Side-chain changes in a minibinder against the bacterial molecular chaperone Tir

A leucine in a helix of Tir, bordered by charged residues, marked the site covered by a 90-residue minibinder. All structures and effects described here came from computational assessment of the interface, with no experimental measurement.

Target: MKRVFLSFKMEDKKQVDGIRLLSWNENVGLEFYDESVRVAYKSENAPYIRGRIKEKISRASVTVGFLGVNTAQSEWVDWELSTSLSLGKTLILMGLPNGPGTLILPPSVRGKEWWLWNMNLLQQLIEQAP

Starting binder: QKYKFIYESPYGEIYYFDTEEEAAQYAAEDLGGAFESALDFMGNLSDEEFEEEAEKLVKLYEKFLRENGVSEKEIEKKLKKFREKIKRYR

Predicted starting complex, target first:
Amino acid sequence: MKRVFLSFKMEDKKQVDGIRLLSWNENVGLEFYDESVRVAYKSENAPYIRGRIKEKISRASVTVGFLGVNTAQSEWVDWELSTSLSLGKTLILMGLPNGPGTLILPPSVRGKEWWLWNMNLLQQLIEQAP
Amino acid sequence: QKYKFIYESPYGEIYYFDTEEEAAQYAAEDLGGAFESALDFMGNLSDEEFEEEAEKLVKLYEKFLRENGVSEKEIEKKLKKFREKIKRYR
């Protein structure tokens, strides 16, 4: 069973939450990270929050970056993806449902492979991760 | 420091609020967005698969709304809207 960290821009949260609600991990036995806290609206203590997020990433085997039209502009997503790479986590980059066929990637992952939305492929990629 | 009221999302995210009303209002909005988005992504399911999954979502939506202090009146309103959206996908 793989622990998965989800990285996404807050404006895309509703779409990501919809994906979370679907039974996409029934065949993979995924365990979502349950310790989201304090994120409510106005967390301004960036070093503290980054420390907590790094702990979550460290416990995950896989980071999935969900890519929306504005994700490349998010310093938070870029930091989460960069941190995942530095910690040696498998990184999967996937566009959100109904998204455009081309996207700009965050700087830290520019040039890396990414996929159009496909739930079965996402499950396969998570399962195949070390 | 002590937080008085919480909202816990279906995925285990926990949010803290000063009042029960704030927690319930946030829960209603957050859950509504999540459940409506899930429907938008079910377009590739067969009619039988869609019916089965949609019914699971209705039950789960009602459960989370109630557990998070959303009033029965508001629950009824949100479920009616959700079922109407389900019908549009059939």
């Amino acid at each position: 069973m793989k622990r998965v960290f989800l990285s996404f821009k807050m404006e895309d949260k509703k779409q990501v939450d919809g994906i979370r609600l679907l039974s996409w991990n029934e065949n993979v036995g995924l365990e979502f990270y349950d310790e989201s806290v304090r994120v409510a609206y106005k967390s301004e203590n960036a070093p503290y929050i980054r420390g907590r997020i790094k702990e979550k990433i460290s416990r995950a085997s896989v980071t999935v970056g969900f890519l929306g039209v504005n994700t490349a502009q998010s310093e938070w997503v870029d930091w989460e993806l960069s941190t995942s790479l530095s910690l040696g986590k498998t990184l999967i980059l996937m566009g959100l449902p109904n998204g455009p066929g081309t996207l700009i990637l965050p700087p830290s992952v520019r040039g890396k492979e990414w996929w159009l939305w496909n739930m079965n492929l996402l499950q396969q990629l998570i399962e195949q991760a070390p | 420091q002590k937080y008085k009221f919480i909202y816990e999302s279906p995925y285990g995210e926990i949010y803290y609020f000063d009042t029960e009303e704030e927690a319930a209002q946030y829960a209603a909005e957050d859950l509504g967005g999540a459940f409506e988005s899930a429907l938008d992504f079910m377009g590739n399911l067969s009619d039988e698969e869609f019916e089965e999954e949609a019914e699971k979502l209705v039950k789960l939506y009602e459960k989370f709304l109630r557990e998070n202090g959303v009033s029965e009146k508001e629950i009824e309103k949100k479920l009616k809207k959700f079922r109407e959206k389900i019908k549009r996908y059939r």

That leucine, target Leu21, lay against binder Pro10, Tyr11 and Phe35. The binder's first helix ran past target Lys14, Asp17, Gly18 and Leu22, while binder Glu13 formed salt bridges with target Lys13 and Arg20. Each mutant was made from the baseline, the best design at that point, and compared with it. All changes were in the binder.

1. The first mutant had proline in place of Ala34, which rested on target Asp17 from the first helix, and arginine in place of Leu57, which grazed target Leu21 from the second. The pair was computed to be highly unfavorable, and no reliable complex was predicted. Proline may have disrupted the helix, or arginine may have brought charge too near a nonpolar surface.

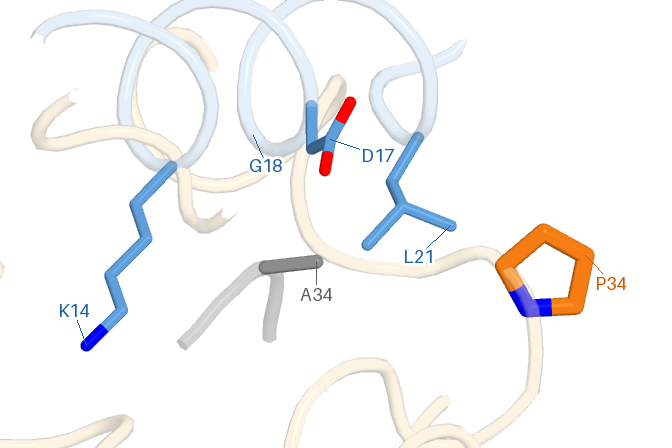
Proline in place of Ala34, overlaid on the baseline pose near target Asp17 and Leu21, with the old side chain gray, the new one orange and target residues blue. In every panel, a dashed line is a polar contact in that particular model; the text goes by what most predictions agree on, which may be fewer bonds.

2. Valine in place of Ser37 was combined with aspartate in place of Glu53. The serine, in the first helix, hydrogen-bonded to the backbone of target Lys14; the glutamate, in the second, had no lasting contact. The predicted effect was strongly negative, with the binding mode left uncertain. Valine lacks the hydroxyl for that bond, and both new residues are poorer helix formers than glutamate.

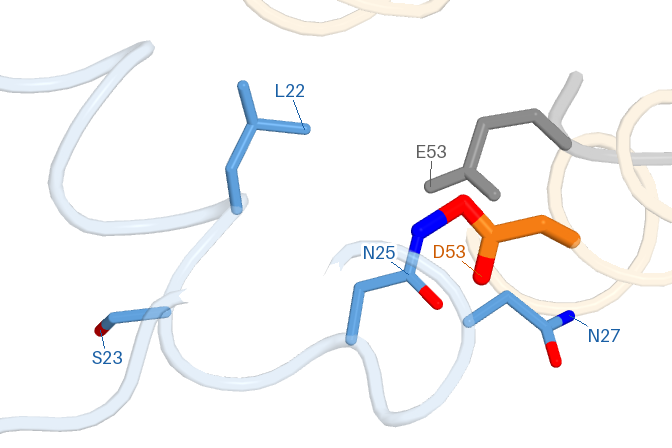
Aspartate in place of Glu53, near target Leu22, Ser23, Asn25 and Asn27.

3. This mutant carried phenylalanine in place of Tyr11 and arginine in place of Ala34. From its loop, the tyrosine lay on target Asp17, Arg20 and Leu21 and hydrogen-bonded to the Asp17 backbone; the alanine also met Asp17. The mutant was far inferior by the score and could not be placed with confidence. Either the missing hydroxyl or the long side chain at a close helix contact could have been responsible.

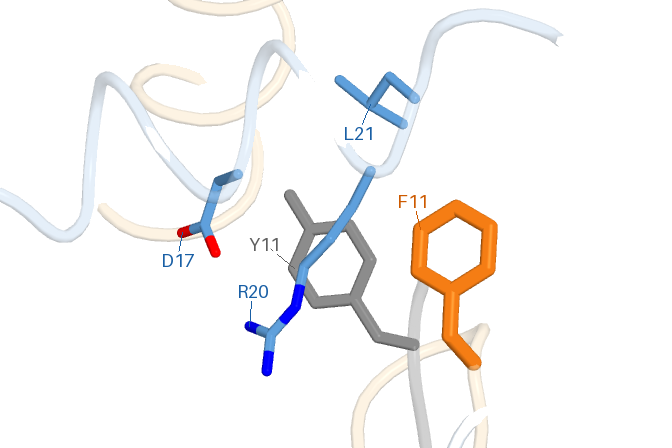
Phenylalanine in place of Tyr11, overlaid on the baseline pose beside target Asp17, Arg20 and Leu21.

4. The first helix received aspartate in place of Tyr26, tyrosine in place of Ala34, methionine in place of Phe35 and valine in place of Ala38. Tyr26 had no regular contact, whereas Ala34 touched target Asp17, Phe35 touched Leu21, and Ala38 touched Gly18 and Leu22. These changes were expected to reduce affinity greatly. No dependable pose emerged, possibly because enlarging both alanines held the two helices apart.

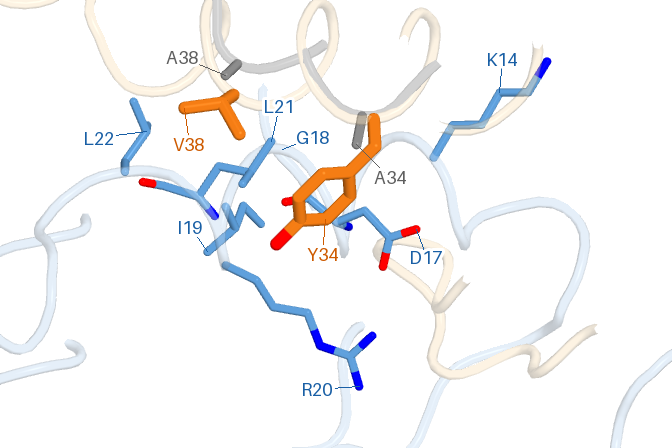
Tyrosine in place of Ala34 and valine in place of Ala38, overlaid on the baseline pose along target Asp17, Gly18, Leu21 and Leu22.

5. Tryptophan in place of Phe41 was paired with tyrosine in place of Phe64. Phe41, late in the first helix, sat among target Gln15, Gly18, Ile19, Leu22 and Pro97; Phe64, in the second, had no stable contact. The predicted effect was positive, and this mutant became the baseline. Trp41 gave up Leu22 but reached target Phe66, Leu96 and Trp117 and hydrogen-bonded to the Gln15 backbone. Binder Leu57 now met Leu22, and binder Asp40 met Pro97. Since Tyr64 made no steady contact, fuller occupation of this nonpolar pocket was the likelier cause.

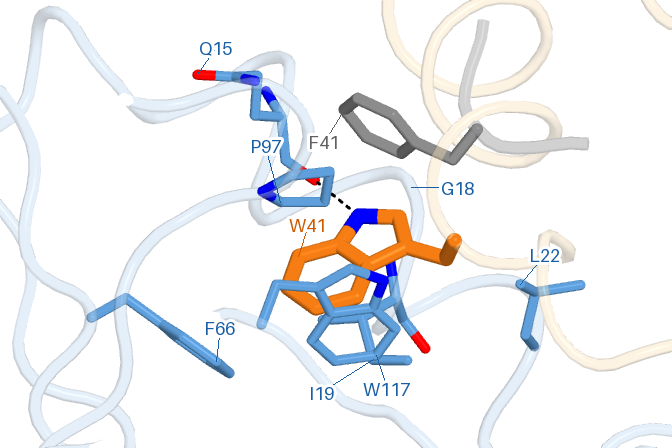
Tryptophan in place of Phe41, among target Gln15, Ile19, Phe66, Pro97 and Trp117.

6. The second helix was given aspartate in place of Glu52, which had no persistent contact, and arginine in place of Leu57, which lay on target Leu22. The result was computed to be very unfavorable and yielded no trustworthy complex. Arg57 had now appeared in two much poorer mutants, suggesting that charge was ill suited to the target's leucine patch, although it was never tested alone.

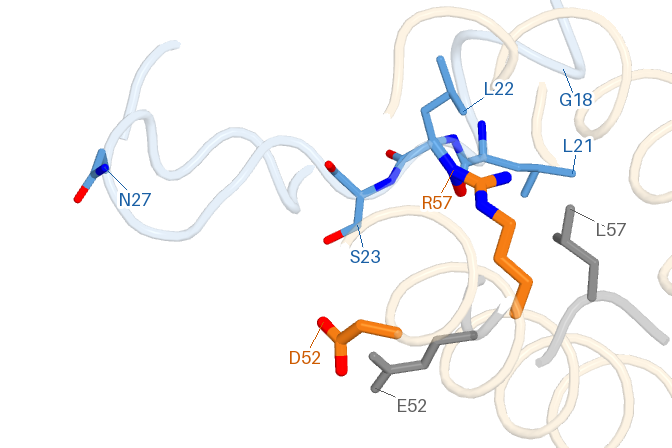
Arginine in place of Leu57 and aspartate in place of Glu52, near target Leu21, Leu22 and Ser23.

7. The next changes were glutamate in place of Asp40, a first-helix residue against target Pro97, and serine in place of Asn44, a loop residue that brushed target Met119 and Asn120. By the score, the mutant was much inferior, and its position on the target was unresolved. The contacts did not explain so large an effect from such conservative changes.

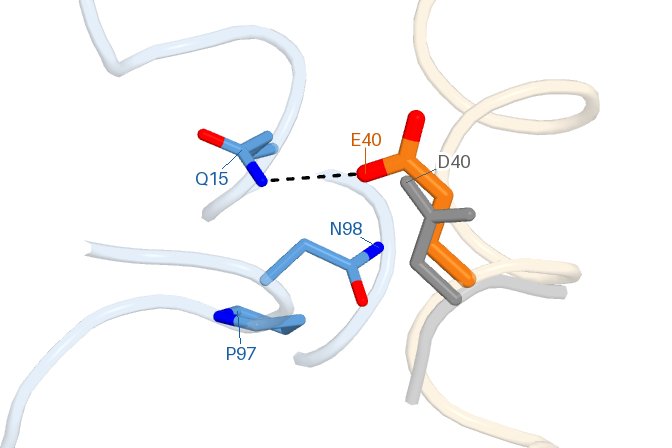
Glutamate in place of Asp40, near target Gln15, Pro97 and Asn98.

8. This mutant combined phenylalanine in place of Tyr15, aspartate in place of Ala34, phenylalanine in place of Trp41 and aspartate in place of Asn44. Tyr15, in the second strand, grazed target Lys13, and Ala34 met Asp17. Trp41 filled the pocket by target Ile19 and Trp117, and Asn44 lay lightly against Met119 and Asn120. A large reduction in affinity was expected, and no credible pose was found. Repulsion between binder Asp34 and target Asp17 was plausible, as was the loss of the tryptophan's contacts.

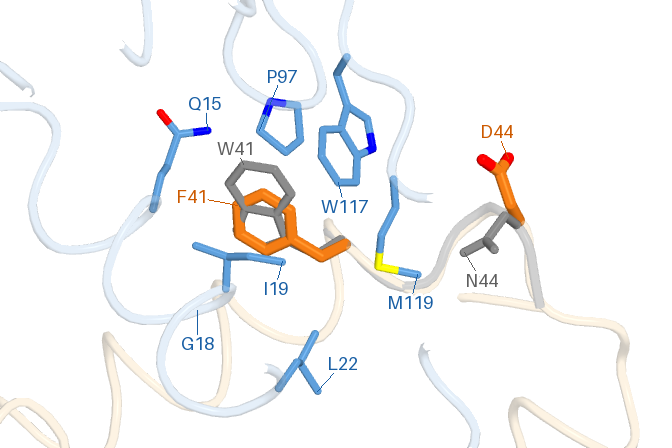
Phenylalanine in place of Trp41 and aspartate in place of Asn44, overlaid on the baseline pose near target Ile19, Pro97, Trp117 and Met119.

9. Methionine in place of the pocket residue Trp41 and serine in place of Asn44, at the edge of target Met119 and Asn120, were introduced together. With them came threonine in place of Ser9 (first strand) and glutamate in place of Tyr89 (third helix), where there was no steady contact. The set was computed to be favorable and was carried forward. Met41 touched target Gly18, Ile19, Pro97 and Trp117 and made a backbone hydrogen bond with Trp117. Ser44 lay against target Asn118 and bonded to the Met119 backbone. Binder Asp30 gained a salt bridge to target Lys14, while binder Asp40 left Pro97. A flexible side chain in the pocket may have let the binder settle against this stretch of target. Ser44 had also been present in mutant 7, so it was evidently not sufficient in every setting.

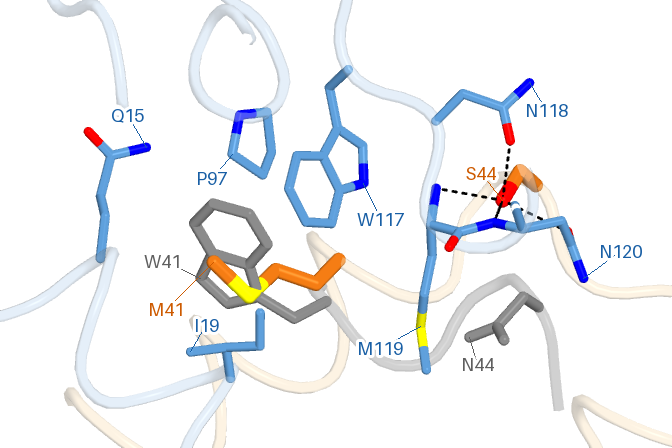
Methionine in place of Trp41 and serine in place of Asn44, beside target Ile19, Pro97, Trp117, Asn118 and Met119.

10. Arginine in place of Tyr11 was tested with isoleucine in place of Ala34. The tyrosine covered target Asp17, Arg20 and Leu21 and hydrogen-bonded to Asp17; the alanine only skimmed target Lys14, Asp17, Gly18 and Leu21. The predicted effect was markedly negative. Arg11 formed salt bridges with the target's Asp17 and Asp34, but it left Leu21 and approached the like charges of target Lys13 and Arg20. Binder Glu13 lost its bridge to Arg20, and Ile34 contacted Asp17 and Leu21. The new ion pairs probably failed to offset the repulsion and the lost ring, though isoleucine may also have been too large.

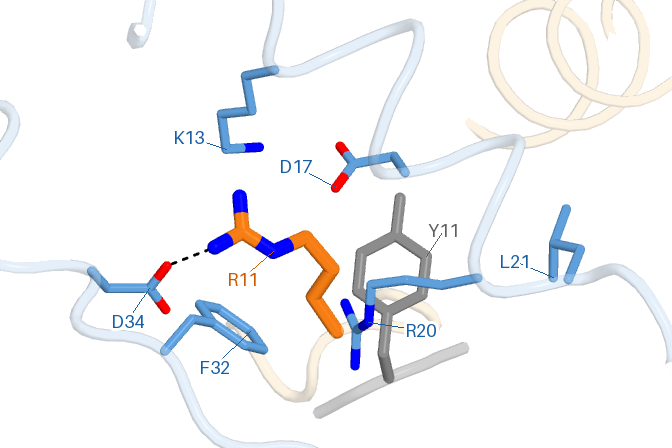
Arginine in place of Tyr11, among target Lys13, Asp17, Arg20, Phe32 and Asp34.

11. The mutant had tryptophan in place of Phe35, which leaned on target Leu21, and leucine in place of Lys56, a second-helix residue in faint contact with target Ser23. It proved far inferior by the score, with no well-defined complex. The larger ring may have crowded Leu21, and leucine may have been a poor match for the polar rim.

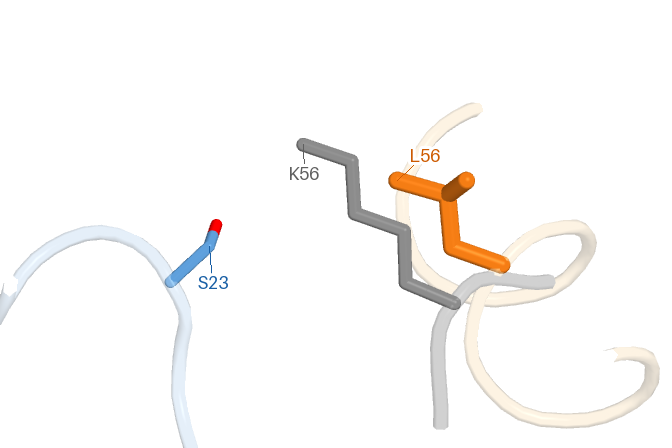
Leucine in place of Lys56, overlaid on the baseline pose near target Ser23.

12. Lysine in place of Glu13 accompanied glycine in place of Leu57. The glutamate, in the second strand, paired with target Lys13 and Arg20, and the leucine covered target Leu21 and Leu22. Affinity was expected to be sharply reduced, and the binder could not be reliably positioned. Both changes offered an explanation: lysine faced two positive charges, while glycine removed a nonpolar contact and tends to loosen helices.

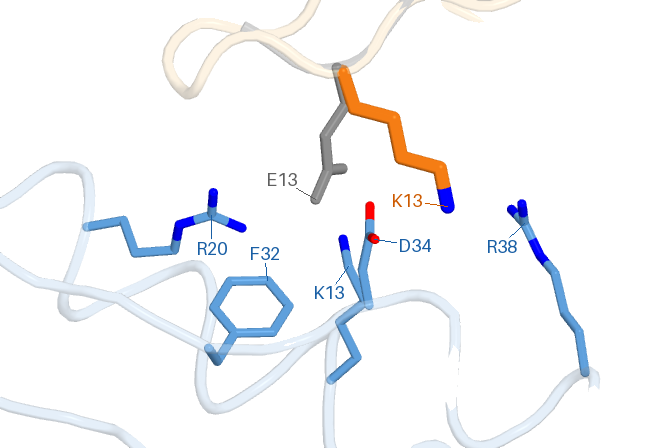
Lysine in place of Glu13, overlaid on the baseline pose near target Lys13, Arg20 and Asp34.

13. Leucine in place of Ala38 and lysine in place of Met41 altered neighboring turns of the first helix. Ala38 sat against target Gly18, Leu21 and Leu22, and Met41 occupied the pocket by Ile19, Pro97 and Trp117. The combination was computed to be strongly unfavorable, without a convincing pose. The close approach over Gly18 probably left little room for leucine, and lysine would have put charge into nonpolar surroundings.

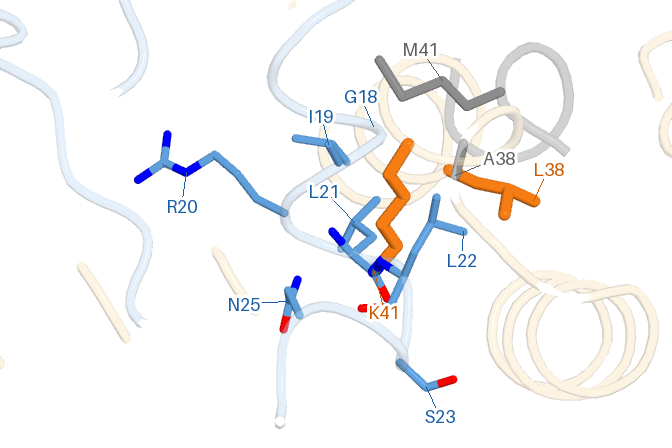
Lysine in place of Met41 and leucine in place of Ala38, overlaid on the baseline pose near target Gly18, Ile19, Leu21 and Leu22.

14. Phenylalanine in place of the pocket residue Met41 was joined by three second-helix changes: lysine in place of Glu49, glutamine in place of Glu53 and phenylalanine in place of Leu57. Glu49 grazed target Asn120, Glu53 touched Leu22 and hydrogen-bonded to the side chain and backbone of Ser23, and Leu57 covered Leu21 and Leu22. The predicted effect was large and negative. The binder shifted: Phe41 reached target Gln15 and Leu22 but missed Trp117, and Gln53 bonded to target Asn25 and Asn27 instead of Ser23. Phe57 kept both leucines, Lys49 made no steady contact, and binder Ser44 left Asn118 and Met119. Losing the hold on Ser23 and the Trp117 stretch probably mattered.

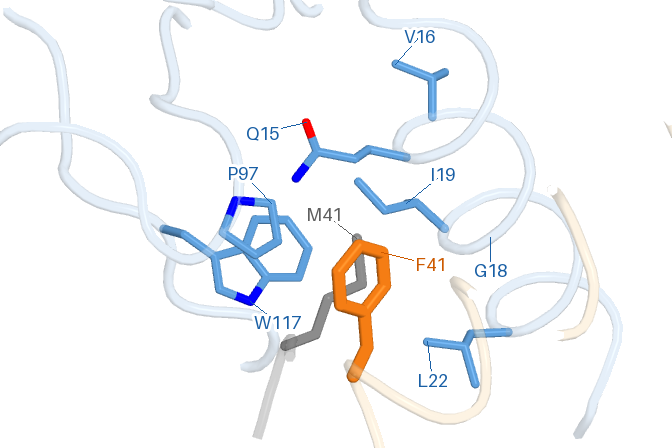
Phenylalanine in place of Met41, among target Gln15, Ile19, Leu22, Pro97 and Trp117.

15. This mutant had phenylalanine in place of Tyr11, which covered target Asp17, Arg20 and Leu21 and hydrogen-bonded to Asp17, and valine in place of Ala34, which lightly touched Lys14, Asp17, Gly18 and Leu21. The changes were expected to enhance affinity and entered the baseline. Phe11 covered the same residues without the hydrogen bond, and Val34 rested firmly on Asp17 and Leu21. Binder Asp30 no longer lay near the like charge of Asp17, although the links from binder Glu13 to target Arg20 and from binder Ser44 to the Met119 backbone were lost. Snugger nonpolar packing around Leu21 was a likely reason. In hindsight, Arg34 was the stronger suspect in mutant 3, though that baseline differed.

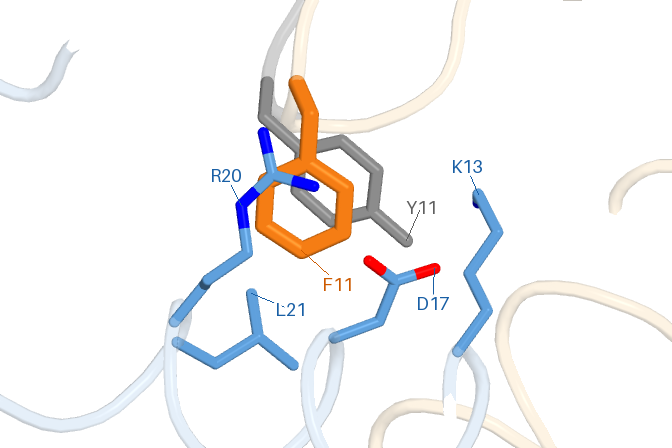
Phenylalanine in place of Tyr11, beside target Lys13, Asp17, Arg20 and Leu21.

16. Phenylalanine in place of Met41 was tested with methionine in place of Glu53. Met41 contacted target Gln15, Ile19, Pro97 and Trp117, while Glu53 touched Leu22 and bonded to Ser23. The score placed this mutant as greatly inferior, and its pose was indeterminate. Methionine could not have replaced the carboxylate's hydrogen bonds, and phenylalanine had not engaged Trp117 in any resolved complex.

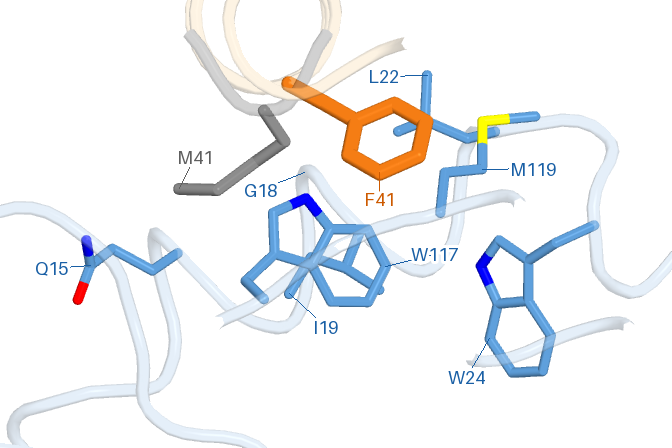
Phenylalanine in place of Met41, overlaid on the baseline pose near target Gln15, Ile19, Leu22 and Trp117.

17. Arginine in place of Val34, which sat on target Asp17 and Leu21, was combined with lysine in place of Glu53, the partner of target Leu22 and Ser23. This was computed to be very unfavorable. Arg34 formed a salt bridge with Asp17 but left Leu21 and approached target Lys13, and Lys53 touched only target Met119. Binder Ser44 regained its bond to Met119, while binder Ser37 lost its packing on target Lys14 and binder Lys56 its salt bridge to target Glu26. One added ion pair apparently could not compensate.

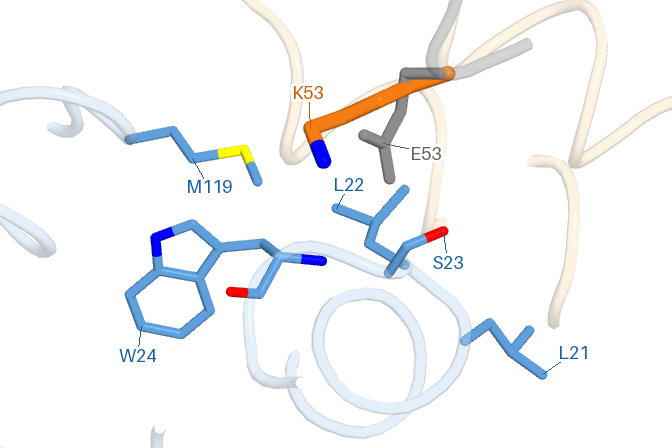
Lysine in place of Glu53, near target Leu22, Ser23, Trp24 and Met119.

Mutant 15 was the best design overall, far superior to the start by the score and with a confidently predicted interface. It differed from the start by Thr9, Phe11, Val34, Met41, Ser44, Tyr64 and Glu89.

Final binder: QKYKFIYETPFGEIYYFDTEEEAAQYAAEDLGGVFESALDMMGSLSDEEFEEEAEKLVKLYEKYLRENGVSEKEIEKKLKKFREKIKRER

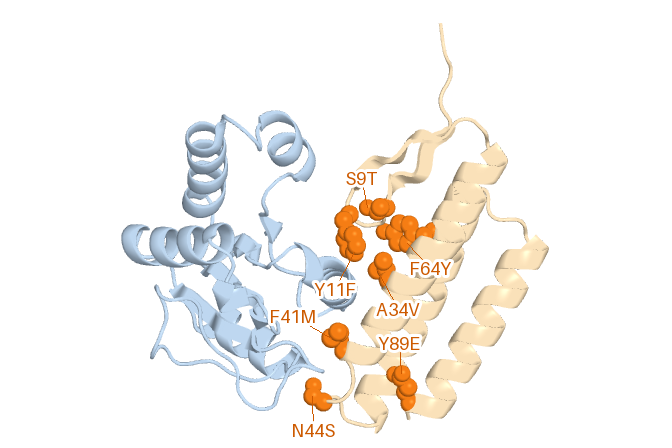
The final complex, with the target pale blue, the binder pale orange and the side chains that differ from the start as orange spheres.

Because changes always came in groups, preferences at single positions remained inferences. The predictions favored nonpolar cover for target Leu21 and Leu22, supplied by binder Pro10, Phe11, Val34, Phe35, Met42 and Leu57. Along the target helix they favored compact side chains: valine or alanine at binder position 34 and alanine at 38, over Gly18. At binder position 41, the best designs had methionine reaching target Ile19, Pro97 and Trp117; tryptophan also served, whereas every return to phenylalanine accompanied a large predicted loss.

Around this core, the predictions favored polar partners: binder Glu13 for target Lys13, Ser37 for the Lys14 backbone, Glu49 for Asn120, Glu53 for Ser23 and Lys56 for Glu26, with a small Ser44 beside Asn118. They disfavored mutants with positive charge at binder positions 11, 13, 34, 41, 53 or 57, even where a new salt bridge formed. The same held for proline, aspartate or bulky residues at 34, larger residues at 38, glycine at 57 and every tested replacement of Glu53.